The binder covered a largely helical surface of a NIPSNAP domain-containing protein from a Candidatus Rokubacteria bacterium. Acidic side chains lay there beside small hydrophobic patches, with neighbouring loops completing the site. The binder was an antibody Fv, and each variant was made from the best design so far and compared with it. All structures and effects on binding described here were computed, and none was measured.

Target sequence: MGRIISIHEYDVKPGISAEQFEHALRDAEARGLLQLPGLVAHHFVKGAKGVRSGAYAAVWIYESREAWERLWGTPEHPRPPQEYPDTWKVWEEELLAPLLRDHPDRTRFTAYEELKGFGAG

Starting binder: VH: QVQLQQPGAELVKPGASVKLSCKASGYTFTDYIMHWVKQRPGHGLEWIGEIIPRYGVINYNEKIQKKATLTADKSSSTAFMQLSSLTSEDSAVYYCARRDIMTRSVVWGAGTTVTVSS VL: DILLTQSPAILSVSPGERVSFSCRASQSVNQILHWYQQRTNGSPRLLIKYATQSLSGIPSRFSGSGSGTDFTLSINSVESEDIANYYCQQSYSYPKTFGSGTKLEIK

Predicted starting complex, target first:
């Protein structure tokens, strides 16, 4: 019953500057491409330390497992790419793909289910 | 509706350069990638590269990177491909293309036939 | 680069026959593979995207299947207007690549 928190790790193509990549992120927000049913928040982040130091990621927060599965299917029966929301396809194919080392479909991610009853702010 | 206009033909001499145009209409030009594709007679299709007009980001097929230069003019909604140091191997039809989200298909220009004649 | 190998180079069939076009990728492209038709003197026309997804305005006799490395485009009853070259194309990895093509002829 907790929220789903998905973390997508981006490997930016050599030769693409931080300014270019971050400008595309801001354009995606300004164009409303990241507004999906049940997606309640997102955060674009850059690694401050560790194995992903200097590397970009996105944190996607969904209101519930049910909402997340409505968008993307179940782990056993994932939604095929042709059924993705049109705005998400624009985000992945028009903004991300030309800036990433590999196609966004190859982006490493983990979707975590939030453990309810934890955290104090 | 989305349209991509390309001139029909260009006759050029070996060693020269040519700048091919692709004029876009019916959408916000700066929001989408423009792709370029080469087709030589008797050969298949070859992806040349792409440009994102808003950011000026360009990805080339590295096999042909020194041959082609992609640019875009936002004010005229026109993408350009300059081909330099032309040889007979550059004689081909050159297409521009972009994704059409409303139809979920791809819009192609009619292609420009470049003939390099000695 | 991901090489897409199409076989055979030429298919010669009679009207009404079922025909299949093969495309093999040198490494997995998952389902990020698309099929194009190109008639003589025409621009390429997208027939199937994401290996299996049909498109509005494309006759239902066209279908696609496959995932990973082996892909098939099928026409379940060939018509004379289907005379064309057929290409597969992957956009899974840069550079984007097209297959060598299969020419469909009608006997």
């Amino acid at each position: 019953m907790g929220r789903i928190i998905s973390i997508h790790e981006y490997d930016v193509k050599p030769g693409i500057s931080a300014e270019q990549f971050e400008h595309a992120l801001r354009d995606a927000e300004a164009r409303g491409l990241l507004q999906l049913p049940g997606l309640v928040a997102h955060h674009f982040v850059k690694g401050a330390k560790g194995v992903r130091s200097g590397a970009y990621a996105a944190v996607w927060i969904y209101e519930s497992r049910e909402a997340w599965e409505r968008l993307w299917g179940t782990p056993e029966h994932p939604r095929p790419p042709q059924e993705y929301p049109d705005t998400w396809k624009v985000w992945e194919e028009e903004l991300l793909a030309p800036l990433l080392r590999d196609h966004p479909d190859r982006t490493r991610f983990t979707a975590y289910e939030e453990l309810k009853g934890f955290g104090a702010g | 509706q989305v349209q991509l206009q390309q001139p029909g033909a260009e006759l050029v001499k070996p060693g020269a350069s040519v700048k091919l145009s692709c004029k876009a209409s019916g959408y916000t030009f700066t929001d989408y990638i423009m792709h370029w594709v080469k087709q030589r007679p008797g050969h298949g299709l070859e992806w040349i590269g792409e440009i994102i007009p808003r950011y000026g980001v360009i990805n080339y097929n590295e096999k042909i990177q020194k041959k082609a230069t992609l640019t875009a003019d936002k004010s005229s909604s026109t993408a350009f491909m300059q081909l330099s140091s032309l040889t007979s191997e550059d004689s081909a039809v050159y297409y521009c293309a972009r994704r059409d989200i409303m139809t979920r298909s791809v819009v192609w220009g009619a292609g420009t036939t470049v003939t390099v004649s000695s | 680069d991901i090489l897409l190998t199409q076989s055979p180079a030429i298919l010669s069939v009679s009207p009404g026959e079922r025909v299949s076009f093969s495309c093999r990728a040198s490494q997995s492209v998952n389902q990020i593979l698309h099929w194009y038709q190109q008639r003589t003197n025409g621009s390429p026309r997208l027939l199937i995207k994401y290996a299996t997804q049909s498109l509005s305005g494309i006759p239902s006799r066209f279908s696609g299947s496959g995932s990973g490395t082996d892909f098939t485009l099928s026409i379940n009853s060939v018509e004379s207007e289907d005379i064309a070259n057929y290409y597969c194309q992957q956009s899974y990895s840069y550079p984007k690549t097209f297959g060598s093509g299969t020419k469909l002829e009608i006997k």

Binder residues carry the prefix H: for the heavy chain or L: for the light chain, and residues without a prefix belong to the target. Numbering runs sequentially along each chain and follows no antibody scheme.

In the starting model, CDR-H2 lay against Ile16, His23, Ala24, Pro98 and Leu99 and made polar contacts with Lys13 and Asp27. CDR-H3 paired arginines with Asp86, Glu93 and Glu94, while the light chain reached Gln82, Ala97, Asp105 and Arg106.

With lysine in place of L:Asn30, the predicted affinity of the binder for the target held steady. The CDR-L1 asparagine had hydrogen-bonded to Asp105, and the lysine lay against the same residue and formed a salt bridge. A charge pair may have offered little over a hydrogen bond once the cost of shedding water was paid. The mutation was not kept.

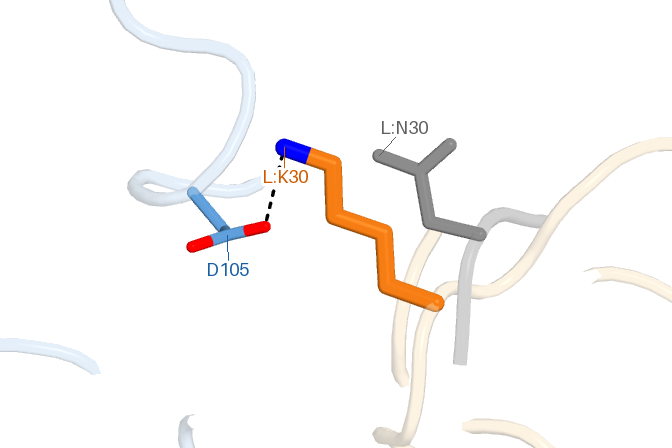
Lysine in place of L:Asn30 beside Asp105, with the old side chain in gray, the new one in orange and the target in blue. These views use one predicted model apiece and draw its polar contacts as dashes; the description keeps to bonds found in a majority of the models.

If lysine was introduced in place of H:Glu50, binding was predicted to weaken sharply. This CDR-H2 glutamate only grazed Pro98, and the variant could not be placed reliably on the target, so there were no new contacts to interpret. Reversing the charge may have disturbed the antibody's own loops. The glutamate stayed.

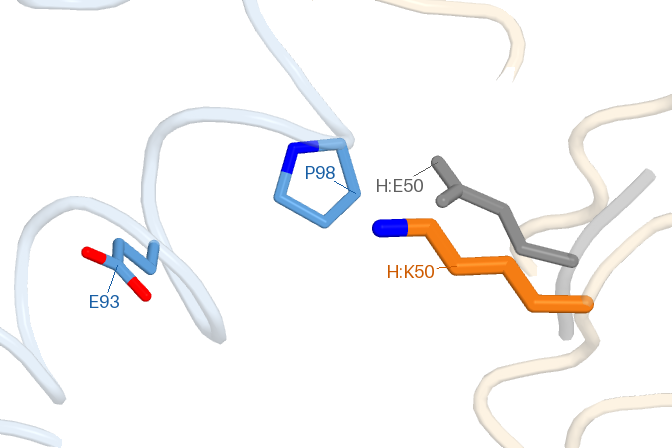
Lysine in place of H:Glu50, with the target's Glu93 and Pro98.

For the variant with arginine in place of H:Tyr32, modelled binding persisted about unchanged. The CDR-H1 tyrosine had brushed Glu94, whereas the arginine sat near the like-charged Arg31. Elsewhere H:Arg99 lost its salt bridge to Glu94, while H:Tyr55 and H:Ile101 gained packing. These effects may have cancelled, and the starting design was retained.

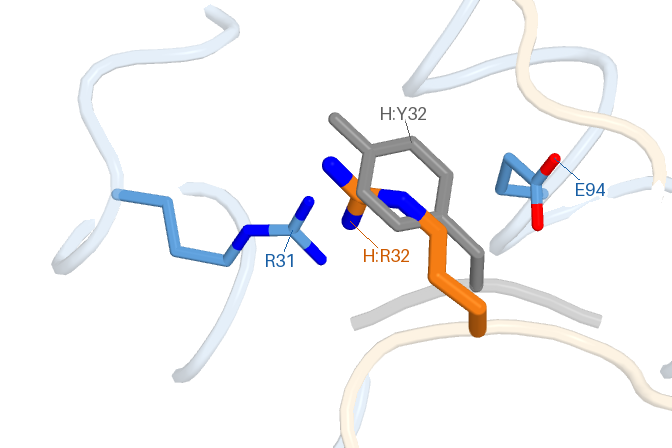
Arginine in place of H:Tyr32, with the target's Arg31 and Glu94.

The variant with asparagine in place of H:Arg54 and phenylalanine in place of L:Tyr92 brought no predicted gain and no loss. In CDR-H2, the shorter asparagine gave up the salt bridge to Asp27 and scarcely reached the target. In CDR-L3, phenylalanine rested on Arg106 as the tyrosine had. This suggested that neither the salt bridge nor the hydroxyl was essential. Neither mutation was carried forward.

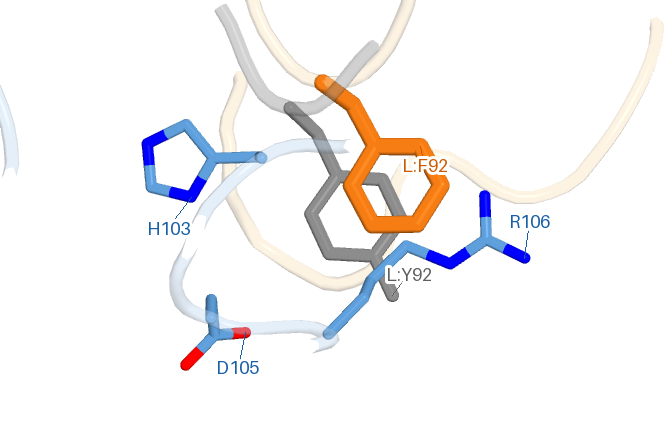
Phenylalanine in place of L:Tyr92, with the target's His103, Asp105 and Arg106.

Next came threonine in place of L:Gln31 and tyrosine in place of L:Ile32, which together greatly improved computed binding. Both original CDR-L1 residues had only skimmed the target. The threonine did likewise, but the tyrosine packed against Pro81, Glu93, His103 and Asp105. In CDR-H3, H:Ile101 gained contact with Lys89 and Glu93, and H:Met102 with Val90, although H:Arg99 lost its bridge to Glu94. The larger ring plausibly filled space that isoleucine had left open, though neither mutation was tested alone. Both entered the best design so far.

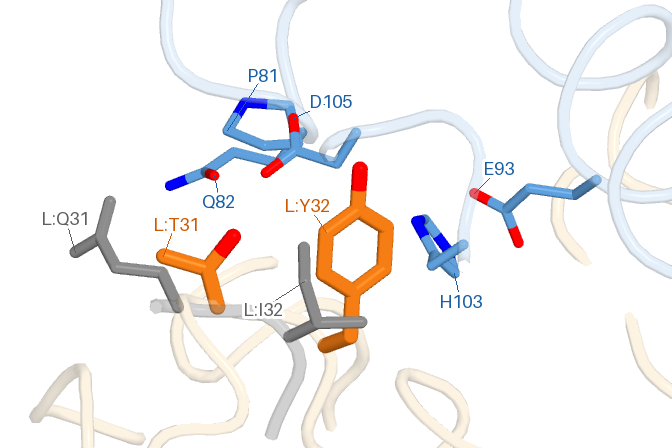
Threonine in place of L:Gln31 and tyrosine in place of L:Ile32, with the target's Pro81, Gln82, Glu93, His103 and Asp105.

Carrying alanine in place of H:Met102, the binder formed a predicted interaction that roughly matched that of the best design so far. The methionine had lain against Asp86 and Val90, and alanine made no lasting contact. That packing apparently contributed little, perhaps because holding a flexible side chain still has its own cost. Methionine was retained.

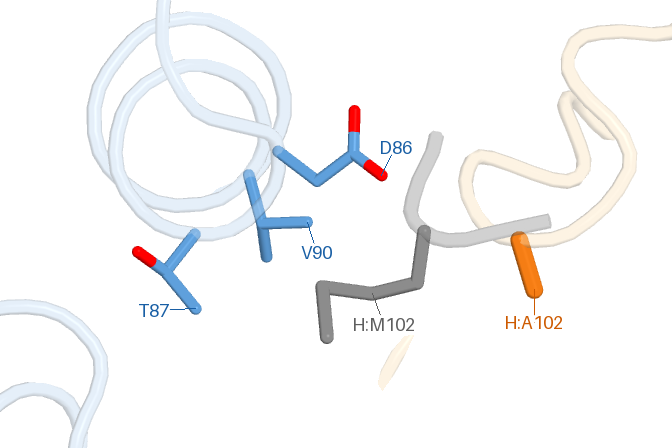
Alanine in place of H:Met102, with the target's Asp86, Thr87 and Val90.

With lysine in place of H:Ile33 and leucine in place of H:Arg54, the computed affinity fell. The CDR-H1 isoleucine had touched Glu94 and Pro98 and made a backbone hydrogen bond to Glu94. Lysine still leaned on Glu94, but left Pro98 and bonded to the backbone of Glu93 instead. Leucine exchanged the Asp27 salt bridge for packing against His23 and Asp27, and H:Tyr55 lost a backbone hydrogen bond to Gln20. Since removing that salt bridge had been tolerated earlier, the lysine was the likelier cause, though not a proven one. Both were discarded.

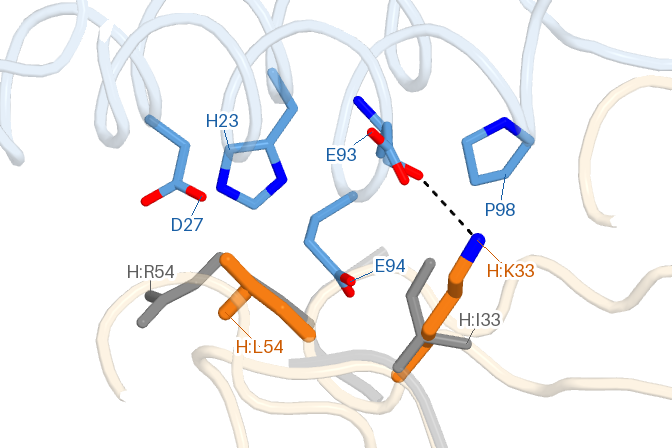
Lysine in place of H:Ile33 and leucine in place of H:Arg54, with the target's His23, Asp27, Glu93, Glu94 and Pro98.

If glutamate was put in place of H:Val57 and isoleucine in place of L:Tyr92, binding was expected to weaken. The CDR-H2 valine had sat against Ile16 and Leu99. Glutamate kept Ile16 and hydrogen-bonded to Gln20 but lost Leu99, and H:Tyr55 again lost its bond to Gln20. The isoleucine preserved the tyrosine's contacts with His103 and Arg106. A charge on a hydrophobic patch was a plausible cause, although losing the aromatic ring could also have mattered. The pair was dropped.

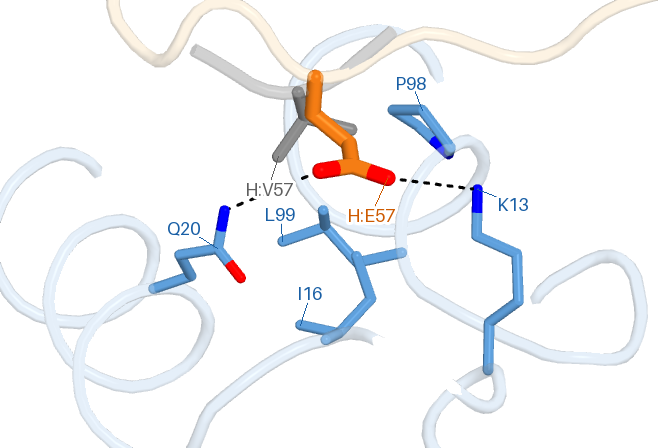
Glutamate in place of H:Val57, with the target's Lys13, Ile16, Gln20, Pro98 and Leu99.

For the variant with arginine in place of H:Thr103, predicted binding improved. Neither side chain at this CDR-H3 position stayed in touch with the target, so the contacts did not explain the gain. Longer-range attraction to the acidic surface was one possibility. The arginine joined the best design so far.

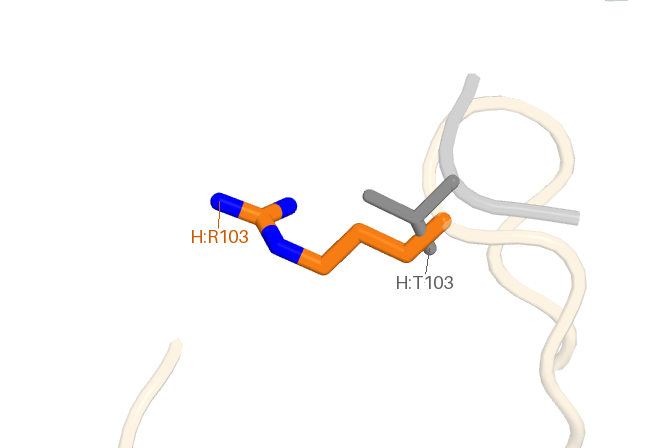
Arginine in place of H:Thr103, with no target residue near enough to be drawn.

The variant with leucine in place of H:Ile52 and histidine in place of H:Met102 was one to drop, with far worse modelled binding. The CDR-H2 isoleucine had rested on Pro98, which leucine hardly reached. Histidine lost the methionine's contacts with Asp86, Thr87 and Val90, while L:Tyr32 lost its packing and L:Tyr50 its hydrogen bond with Glu93. Because alanine had been tolerated in place of H:Met102, losing the methionine alone seemed an insufficient explanation. Leucine's different branching, a poorly accommodated histidine, or both may have been responsible.

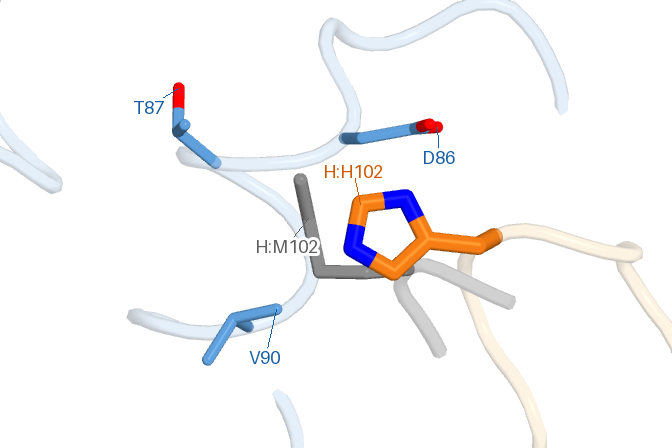
Histidine in place of H:Met102, with the target's Asp86, Thr87 and Val90.

Then came glutamate in place of H:Asp31 and phenylalanine in place of H:Tyr55, which tended to leave predicted binding alone. Either acid in CDR-H1 made only glancing contact with Arg31. Phenylalanine lost the hydrogen bond to Asp27 but stayed against His23, Ala24 and Asp27, kept the backbone bond to Gln20 and added Leu95. The ring therefore seemed able to serve without its hydroxyl. Neither mutation was adopted.

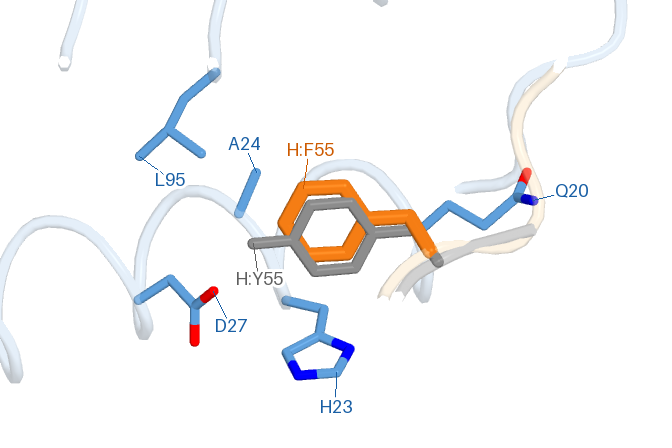
Phenylalanine in place of H:Tyr55, with the target's Gln20, His23, Ala24, Asp27 and Leu95.

Carrying valine in place of H:Ile52 and glycine in place of L:Asn30, the binder was computed to bind about as well as the best design so far. Valine, which branches at the beta carbon as isoleucine does and leucine does not, kept the packing against Pro98. Glycine gave up the asparagine's contact, by then with Pro81. CDR-H1 gained polar contacts with Arg31 and Glu94 as the light chain lost contacts with Glu93, possibly an even trade. The pair was not kept.

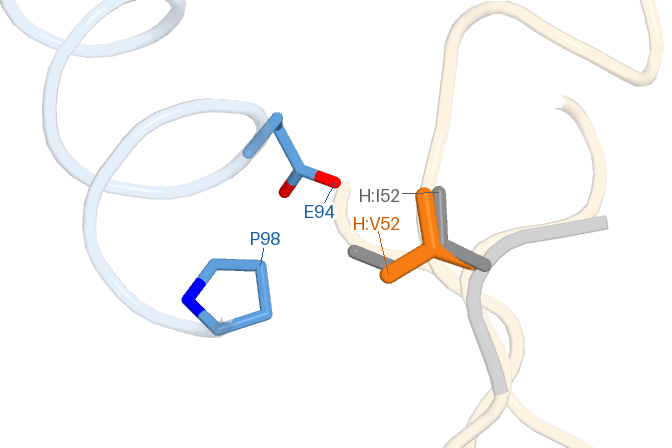
Valine in place of H:Ile52, with the target's Glu94 and Pro98.

With leucine in place of H:Glu50, the predicted affinity fell steeply. Leucine packed against Pro98 more fully than glutamate had, but H:Asn59 lost its hydrogen bond to that proline's backbone. As both lysine and leucine had fared badly here, the glutamate probably helped to organise the binding loops despite its faint contact with the target. It was again retained.

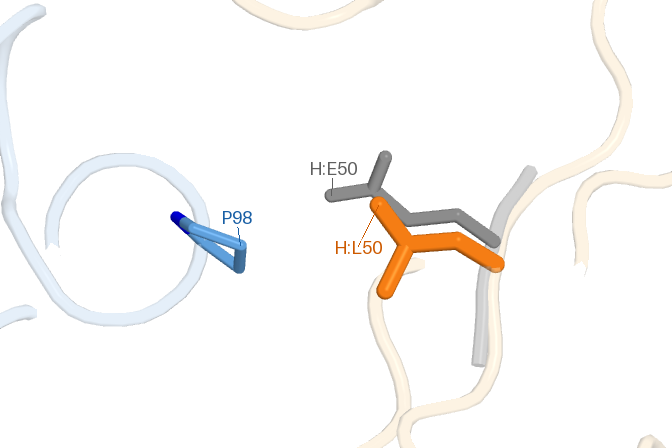
Leucine in place of H:Glu50, with the target's Pro98.

If phenylalanine was introduced in place of H:Tyr55 along with tyrosine in place of H:Asn59, modelled binding weakened greatly. The CDR-H2 asparagine had hydrogen-bonded to Lys13 and the backbone of Pro98. The new tyrosine bonded to the backbone of Pro98 and Leu99 but merely lay against Lys13. Phenylalanine kept the ring's packing while losing the bonds to Asp27 and Gln20. Its earlier tolerance pointed to the bulky replacement for H:Asn59 as the likelier problem, although that mutation was never isolated. Both were rejected.

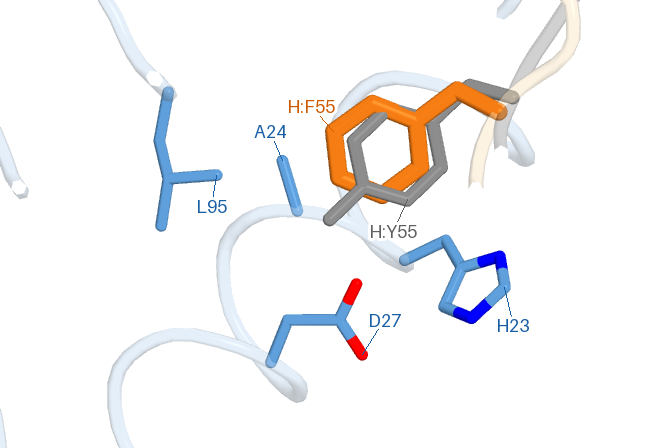
Phenylalanine in place of H:Tyr55, with the target's His23, Ala24, Asp27 and Leu95.

For the variant with lysine in place of H:Arg54 and serine in place of H:Asp100, computed binding improved. Lysine kept the salt bridge to Asp27 and shifted its packing there from His23, though it came near the positive Arg31. Serine in CDR-H3, like the aspartate, only brushed Glu94. New backbone hydrogen bonds linked H:Ile101 to Glu94 and H:Gly56 to Gln20. Removing a negative charge near Glu94 may have eased repulsion, but the two mutations could not be separated. Both were kept.

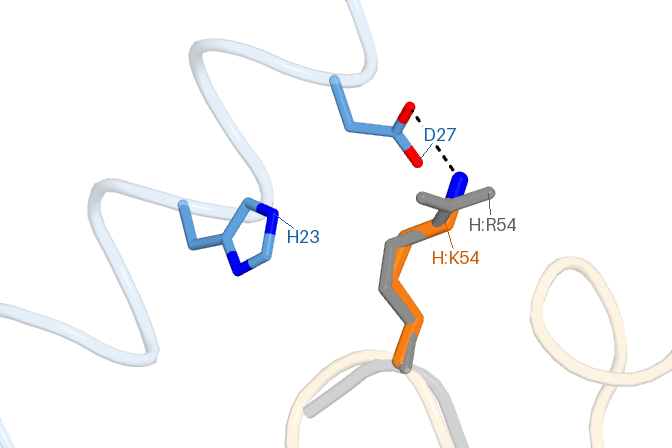
Lysine in place of H:Arg54, with the target's His23 and Asp27.

That variant was the best overall, with a confidently modelled interface and far better predicted binding than the start. Its new residues were L:Thr31, L:Tyr32, H:Lys54, H:Ser100 and H:Arg103.

Final binder: VH: QVQLQQPGAELVKPGASVKLSCKASGYTFTDYIMHWVKQRPGHGLEWIGEIIPKYGVINYNEKIQKKATLTADKSSSTAFMQLSSLTSEDSAVYYCARRSIMRRSVVWGAGTTVTVSS VL: DILLTQSPAILSVSPGERVSFSCRASQSVNTYLHWYQQRTNGSPRLLIKYATQSLSGIPSRFSGSGSGTDFTLSINSVESEDIANYYCQQSYSYPKTFGSGTKLEIK

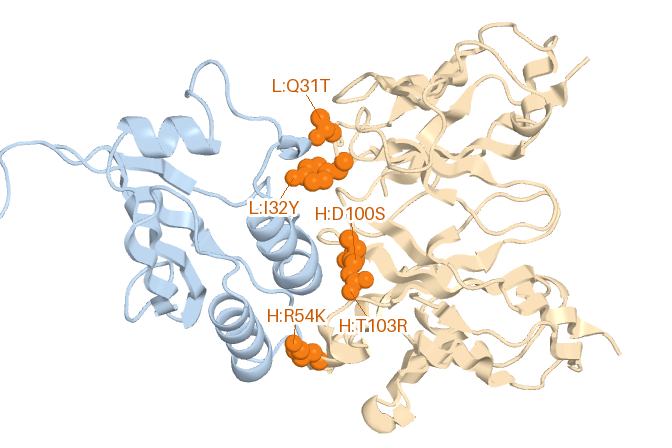
The whole final complex, with the target in pale blue, the binder in pale orange and the side chains that differ from the start as orange spheres.

Against this target, the predictions favored close packing together with a more positive CDR-H3. In the light chain, that meant an aromatic L:Tyr32 against Pro81, Glu93, His103 and Asp105, accompanied by L:Thr31 at Gln82 and L:Tyr50 at Glu93. In CDR-H3, H:Arg99 and H:Arg104 paired with Glu93 and Asp86, and the hydrophobic H:Ile101 lay along the helix. In CDR-H2, the favored pattern was a beta-branched residue such as H:Ile52 on Pro98, a ring such as H:Tyr55 on His23 and Ala24, a nonpolar H:Val57 on Ile16 and Leu99, and a small hydrogen-bonding H:Asn59.

The clearest thing to avoid was replacing H:Glu50. Paired mutations also argued, less directly, against charges in place of H:Ile33 or H:Val57, bulk in place of H:Asn59, and leucine in place of H:Ile52 combined with histidine in place of H:Met102. A salt bridge gained at Asp105 or lost at Asp27 could leave predicted binding unchanged, so a charge pair alone was a poor guide to a better design.